The starting design is a 118-residue nanobody (VHH) modelled against an RHS repeat protein from Leptospira, possibly a single domain of it. None of these binders has been made or assayed; structures and binding effects alike are computed.

Target sequence: MIQNIYNEEKKQIASTKFEYDGKGKLLTRTNVQGEQERKNQLNYGSKSQLQSFTFHVKQNNKWELQKTHELIYK

Starting design: QVQLVESGGGLVRPGGSLRLSCAASGSIVGFYDMGWYRQAPGKQRELVARIYVDGYTDYADSVKGRFTISRDNAKNAVYLQMNSLKPEDTAVYYCNAEPLDPRGPSYWGQGTQVTVSS

The predicted pose of the binder on its target:
């Protein structure tokens, strides 16, 4: 699924792409805004509970991992 | 069902500071793009600041350098630090949560009033 974002002059200023697994869970969100491209990959644990994200930025036409954010449940 | 509750609004003189807080029910702040919007009487609601799940932020031009959005995932809370306040910042401020999956619902708080006046 793709969402395009337009300014008041109907010019596209951003785009967000959503990718899902075969069970309909969101796996990847990719944002393009100006020259910046960022990707979030979602990792699930048992019972489809979201456990972490990996954050990537595209540099020199390659995705570079920037950070892993872990969600802690008690 | 997610509930968002804003607090920290009030009356302040020009040049003053306020810190808004948004508390969320459930552990959602790390899963959503969080934002602050404001609406002054007779005007449309406008984006003030947004913080994405990856930590990137966006600000309205009118508040850049004066306002800072932040997120505390452990407390399930989002904050807006407002410095160098001006009368034109007077508005009701709303917390907003946008789902990562756009097929899900958005959530809005009830708002907190900020008044900047001598």

Numbering runs sequentially along each chain, not by an antibody scheme. In the binder's CDR1, Phe31 rests on target Leu50 and Leu71, and Asp33 forms a salt bridge with target Arg29. In CDR2, Asp54 pairs with target Arg38 and hydrogen-bonds to target Asn40, while Tyr56 lies against target Gln36 and Arg38. In CDR3, Leu100 meets target Phe53, Pro102 sits on target Met1 and Phe18, and Asp101 and Arg103 engage target Tyr20.

## Trial 1: Tyr56

Mutating binder Tyr56 to Ser is predicted to lower affinity. The ring lies along target Gln36 and Arg38, and serine may be too short to replace it, though the variant has no reliable pose to check. The starting design remains the running best.

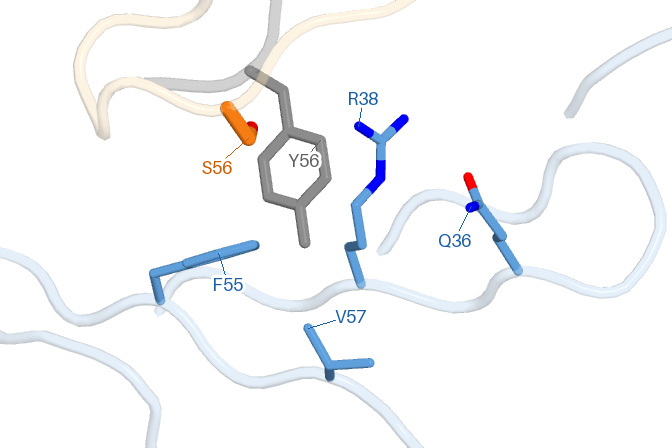
Tyr56 to Ser, with the old side chain gray, the new one orange, and target Gln36, Arg38 and Phe55 blue. Here and below, any dashes link polar atoms that lie close in one sampled model; some don't hold up in repeat predictions, and the text doesn't count them.

## Trial 2: Pro102

With Pro102 to Leu, the binder is expected to be looser than the running best. Proline fits against target Met1 and Phe18, whereas the leucine variant cannot be placed with confidence. Leucine is also nonpolar, so proline's shape or rigidity may be what matters. Pro102 stays.

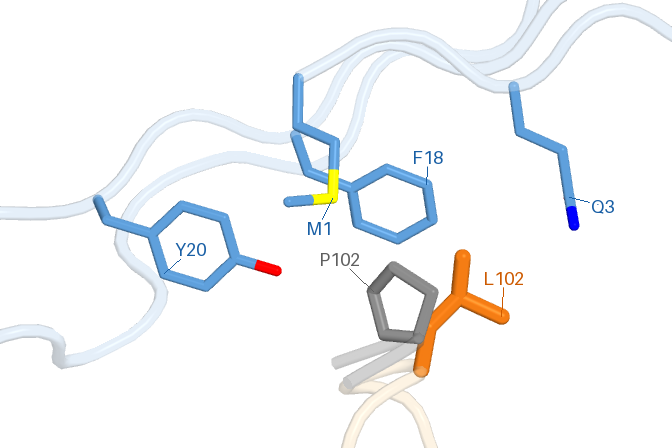
Pro102 to Leu beside target Met1, Gln3, Phe18 and Tyr20.

## Trial 3: Asp58

Per the model, Asp58 to Leu probably enhances recognition of the target. Aspartate only grazes target Gln33, while leucine settles against target Ile5, Ile13, Ala14 and Gln33. This largely nonpolar patch presumably suits a hydrocarbon better than a charge, which is costly to remove from water. Binder Tyr56 also reaches target Phe55, and new hydrogen bonds join the binder's Thr57 backbone to target Gln33 and its Ser62 to target Glu8. This becomes the running best.

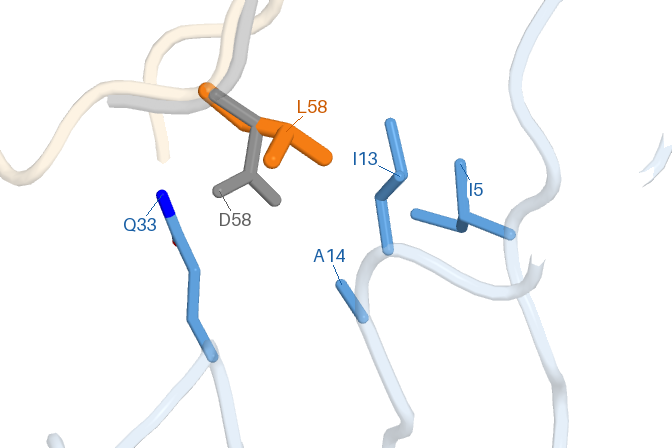
Asp58 to Leu, with the old binder laid onto the new pose, near target Ile5, Ile13, Ala14 and Gln33.

## Trial 4: Tyr56 and Asp101

The variant combining Tyr56 to Ser and Asp101 to Met is modelled as affinity-lowering. Serine hydrogen-bonds to target Arg38 but gives up target Gln36 and Phe55. Methionine touches target Leu26, Leu42 and Tyr44 but lacks aspartate's hydrogen bond to target Tyr20. Either loss could outweigh the gains, and neither mutation is kept.

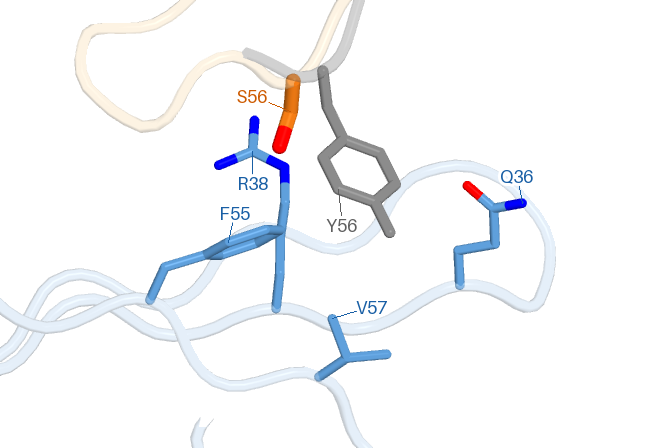
Tyr56 to Ser with target Gln36, Arg38, Phe55 and Val57.

## Trial 5: Gly55 and Tyr56

Gly55 to Trp with Tyr56 to Gln gives a binder predicted to be tighter than the running best. Glycine has no stable contact, and tryptophan just brushes target His69. Glutamine keeps tyrosine's packing with target Arg38 and Phe55, though not Gln36. Nearby, binder Tyr52 meets target Arg38, and binder Asp54 regains its hydrogen bond to target Asn40. The loop may sit better as a whole, but neither mutation can be credited alone. Both are carried forward.

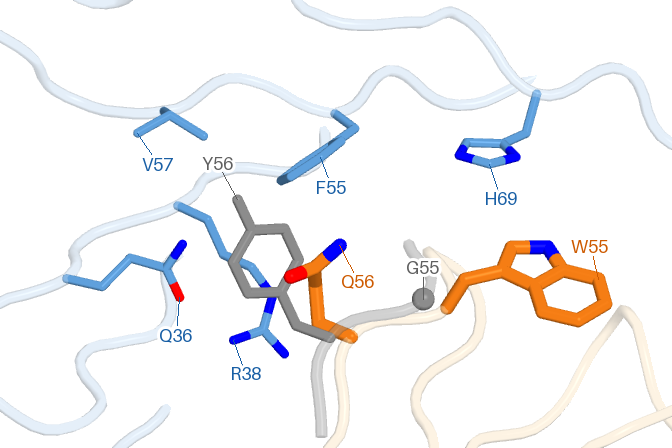
Gly55 to Trp and Tyr56 to Gln near target Arg38, Phe55 and His69.

## Trial 6: Val53

In the model, Val53 to Ile probably leaves recognition intact. Both branched side chains lean on target Phe53, and the extra carbon finds no new partner. Binder Leu100 slips off target Arg29 at no evident net cost. The running best keeps valine.

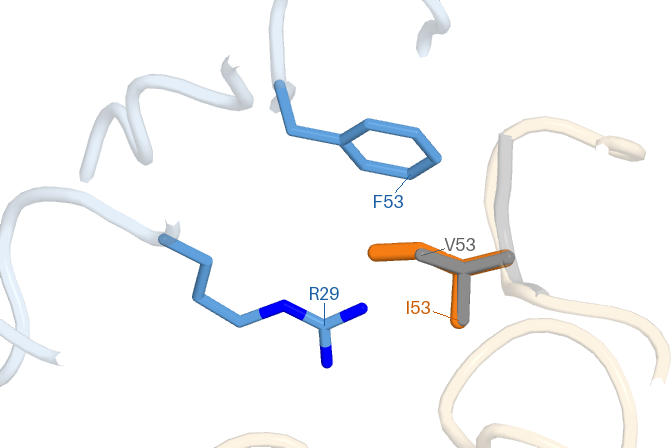
Val53 to Ile beside target Arg29 and Phe53.

## Trial 7: Gln56 and Asp101

Gln56 to Arg together with Asp101 to Ile is predicted to lower affinity sharply. No trustworthy pose emerges, so any explanation is tentative. Arginine would bring a positive charge to where glutamine touches target Arg38, and isoleucine cannot reproduce aspartate's hydrogen bond to target Tyr20. Both are dropped.

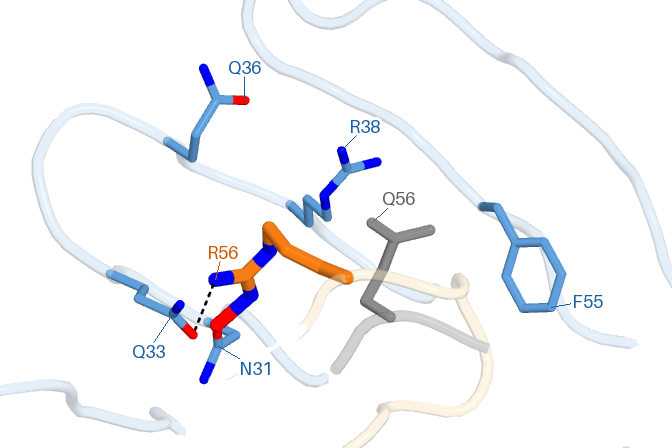
Gln56 to Arg near target Gln33, Gln36, Arg38 and Phe55.

## Trial 8: Thr57 and Asp101

With Thr57 to Ile and Asp101 to Gly, computed binding is looser than for the running best. Position 57 bonds to target Gln33 through its backbone, which isoleucine preserves. Glycine loses the hydrogen bond to target Tyr20 and only skims target Phe18, Tyr20 and Leu26. That makes position 101 the likelier cause, although it is not isolated. The pair is set aside.

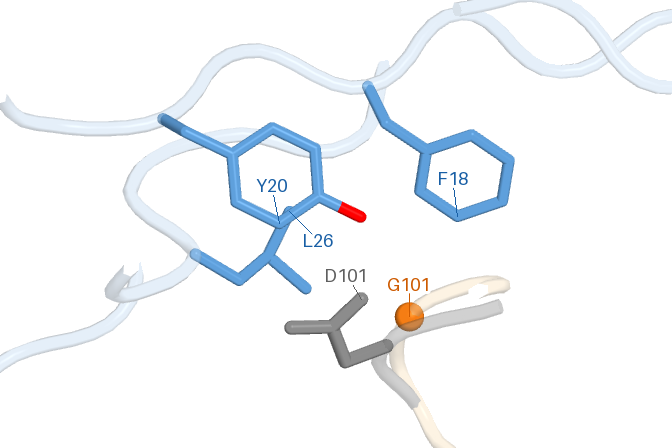
Asp101 to Gly with target Phe18, Tyr20 and Leu26.

## Trial 9: Tyr52

Per the model, Tyr52 to Lys probably impairs recognition severely. Tyrosine rests against target Arg38, whereas lysine touches target Asn31 and comes close to target Arg29. Lost packing and repulsion between positive charges plausibly both contribute. Binder Gln56 also moves from target Phe55 to target Gln33. Tyr52 is retained.

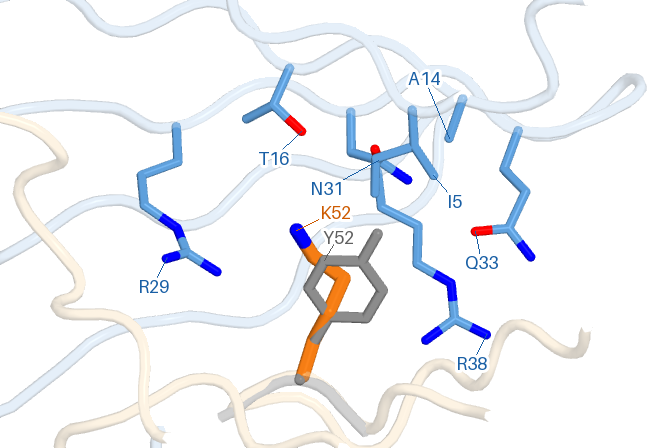
Tyr52 to Lys among target Arg29, Asn31, Gln33 and Arg38.

## Trial 10: Pro102

The Pro102 to Gln variant is computed to have lower affinity. Proline covers target Met1, Gln3 and Phe18, of which glutamine keeps only Phe18. Neighbouring binder Asp101 also loses its hydrogen bond to target Tyr20, suggesting that proline helps position this stretch of CDR3. The running best is unchanged.

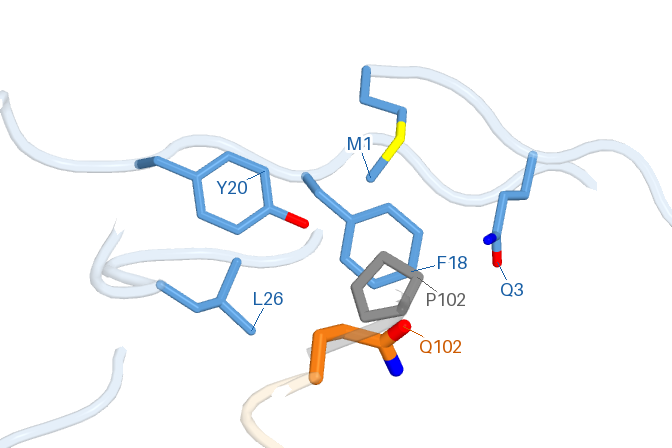
Pro102 to Gln near target Met1, Gln3, Phe18 and Tyr20.

## Trial 11: Asp33 and Tyr52

Asp33 to Gly plus Tyr52 to Lys yields a binder expected to be far looser than the running best. Glycine removes the salt bridge to target Arg29, and lysine trades tyrosine's packing on target Arg38 for glancing contact with target Asn31 and Gln33. Binder Arg50 now lies near target Arg29, so a likely repulsion replaces an attraction. Neither mutation goes forward.

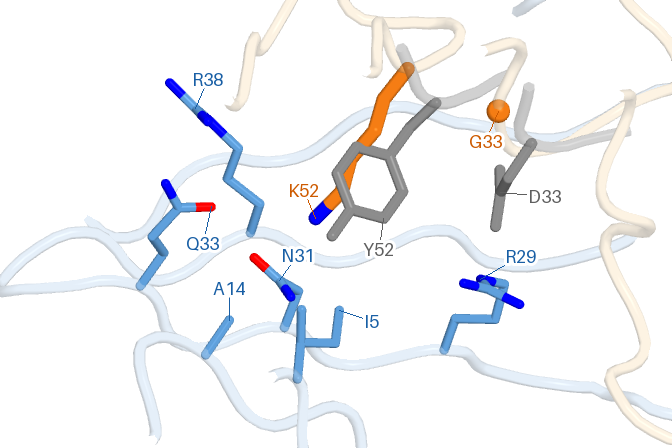
Asp33 to Gly and Tyr52 to Lys with target Arg29, Asn31, Gln33 and Arg38.

## Trial 12: Leu100 and Pro102

The model suggests that Leu100 to Asn with Pro102 to Val impairs recognition. Asparagine keeps leucine's contact with target Arg29 and adds a backbone hydrogen bond to it. Valine, like proline, touches target Met1, Gln3 and Phe18. Binder Ser62 loses its bond to target Glu8, but the contacts do not clearly explain the result. Both mutations are discarded.

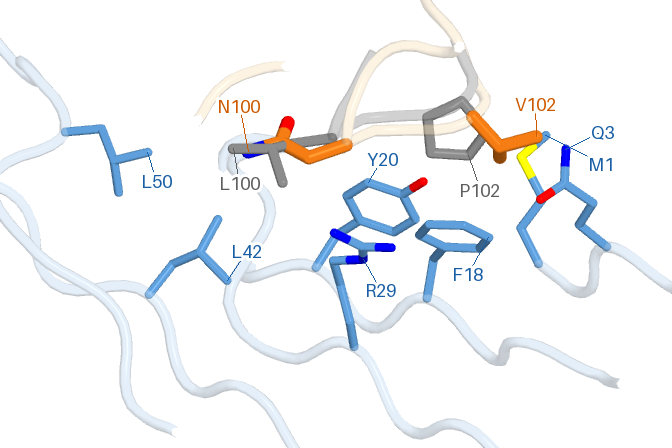
Leu100 to Asn and Pro102 to Val near target Met1, Gln3, Phe18 and Arg29.

## Trial 13: Leu100

Leu100 to Gly is modelled as affinity-enhancing. Leucine's packing against target Arg29 gives way to a backbone hydrogen bond with the same residue. Meanwhile binder Phe31 leaves target Tyr73 and nestles among target Leu26, Leu42 and Leu50. Removing a side chain may thus let another residue fill a hydrophobic patch. The gain comes despite the loss of binder Ser62's bond to target Glu8, and Gly100 joins the running best.

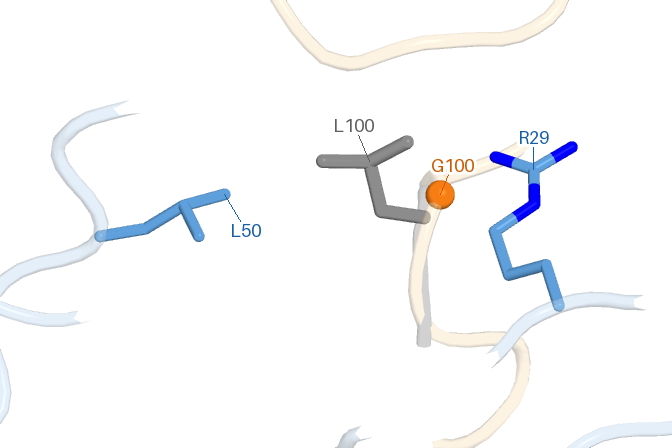
Leu100 to Gly beside target Arg29 and Leu50.

## Trial 14: Tyr52 and Tyr59

With Tyr52 to Asp and Tyr59 to Trp, predicted binding is much looser than for the running best. Aspartate replaces tyrosine's packing on target Arg38 with a salt bridge, but binder Asp54 loses its own bridge to that arginine. The new pairing therefore seems merely to displace an old one. Position 59, previously without a lasting contact, only grazes target Ile13. Both tyrosines stay.

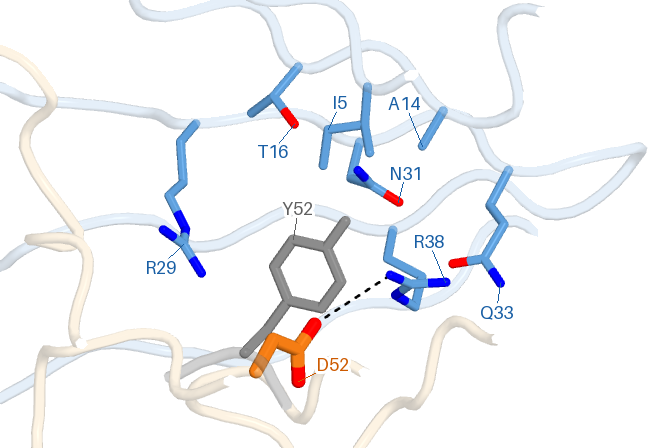
Tyr52 to Asp among target Arg29, Asn31, Gln33 and Arg38.

## Trial 15: Phe31 and Tyr52

Per the model, Phe31 to Ser with Tyr52 to Pro probably impairs recognition. Phenylalanine's contacts with target Leu26, Leu42, Leu50 and Phe53 disappear, as does tyrosine's with target Arg38, and neither replacement finds a steady partner. The pose shifts, and binder Asp33 loses its salt bridge to target Arg29. One or both rings may help hold the binder in place, and both remain in the running best.

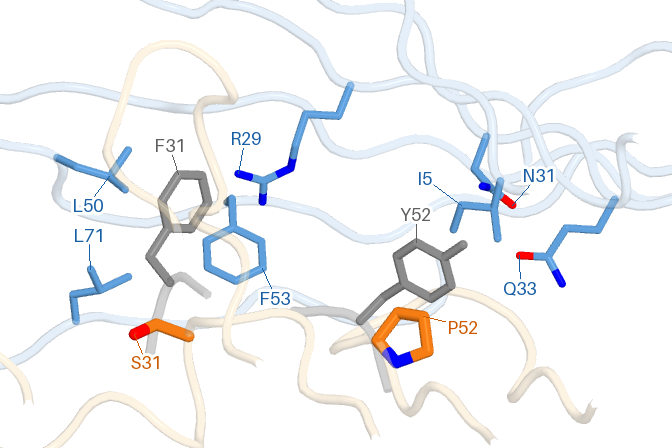
Phe31 to Ser and Tyr52 to Pro with target Arg29, Leu50, Phe53 and Leu71.

## Trial 16: Asp33

Mutating binder Asp33 to Gln is predicted to lower affinity greatly. Glutamine is longer and neutral, so it cannot keep the salt bridge to target Arg29. The variant has no dependable pose, but so large an effect from one mutation suggests that this charge pair is an anchor. Asp33 stays.

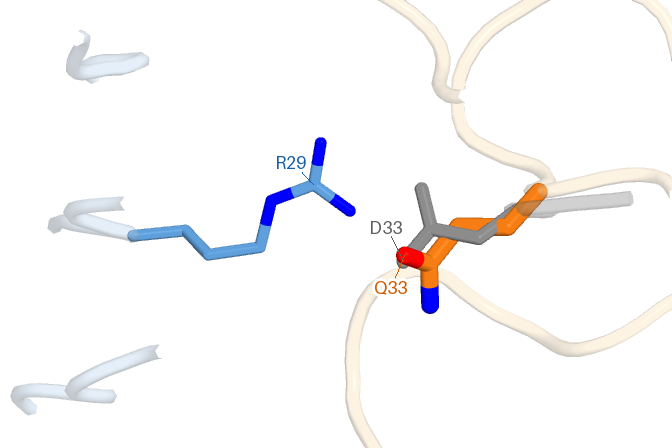
Binder Asp33 to Gln beside target Arg29.

## Trial 17: Gln56 and Gly100

Gln56 to Tyr with Gly100 to Phe gives a binder computed to be far looser than the running best. Tyrosine keeps target Arg38 and Phe55 and adds target Gln36. Phenylalanine exchanges glycine's backbone hydrogen bond for packing across target Arg29, Asn40, Leu42, Leu50 and Phe53. However, binder Phe31 loses target Leu26, Leu42 and Phe53. The binder's phenylalanines appear to compete for one patch, though a cost from Tyr56 cannot be excluded. Neither mutation is kept.

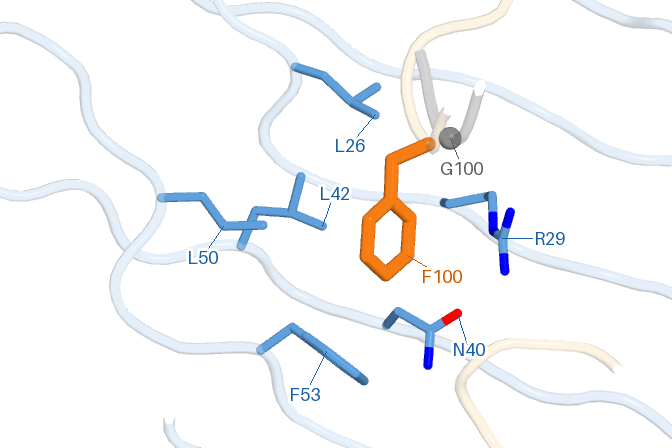
Gly100 to Phe among target Leu26, Arg29, Asn40, Leu42, Leu50 and Phe53.

## The final design

The overall best comes from trial 13 and carries Gly55 to Trp, Tyr56 to Gln, Asp58 to Leu and Leu100 to Gly. It is predicted to bind far better than the starting design, and its interface is modelled with confidence.

Final sequence: QVQLVESGGGLVRPGGSLRLSCAASGSIVGFYDMGWYRQAPGKQRELVARIYVDWQTLYADSVKGRFTISRDNAKNAVYLQMNSLKPEDTAVYYCNAEPGDPRGPSYWGQGTQVTVSS

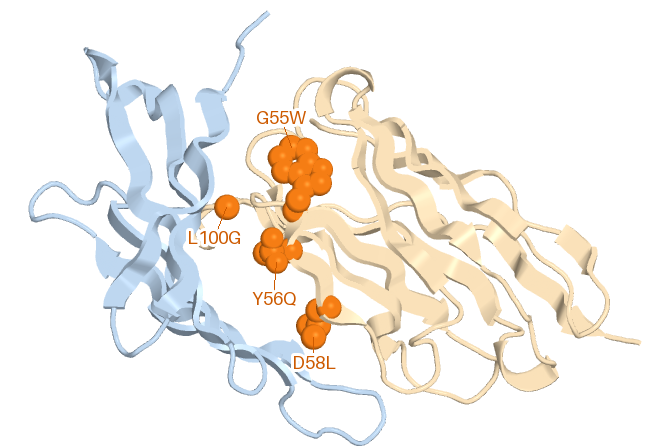
The whole final complex, with the target pale blue, the binder pale orange and the side chains that differ from the start as orange spheres.

## What this target wants from a binder

The predictions favor acidic partners for the target's interface arginines: binder Asp33 for Arg29 and binder Asp54 for Arg38, although Asp54 is never mutated here. Binder Tyr52 also lies against target Arg38, and every variant replacing it fares worse. Gln56, favored together with Trp55, extends the binder's reach across target Arg38 and Phe55.

They also favor nonpolar side chains on the hydrophobic patches, with binder Leu58 on target Ile5 and Ile13, and binder Phe31 on target Leu26, Leu42, Leu50 and Phe53. In CDR3, Gly100 seems to leave room for that ring, Asp101 supplies a hydrogen bond to target Tyr20, and Pro102 fits against target Met1 and Phe18.

On the binder, the predictions argue against removing the charge at 33, placing a positive charge near the target's arginines, shrinking position 56 to serine, or replacing Pro102. Less directly, they disfavor replacing Asp101 or adding bulk at 100. A new salt bridge or a larger side chain is not expected to help if it displaces an interaction the binder already makes well.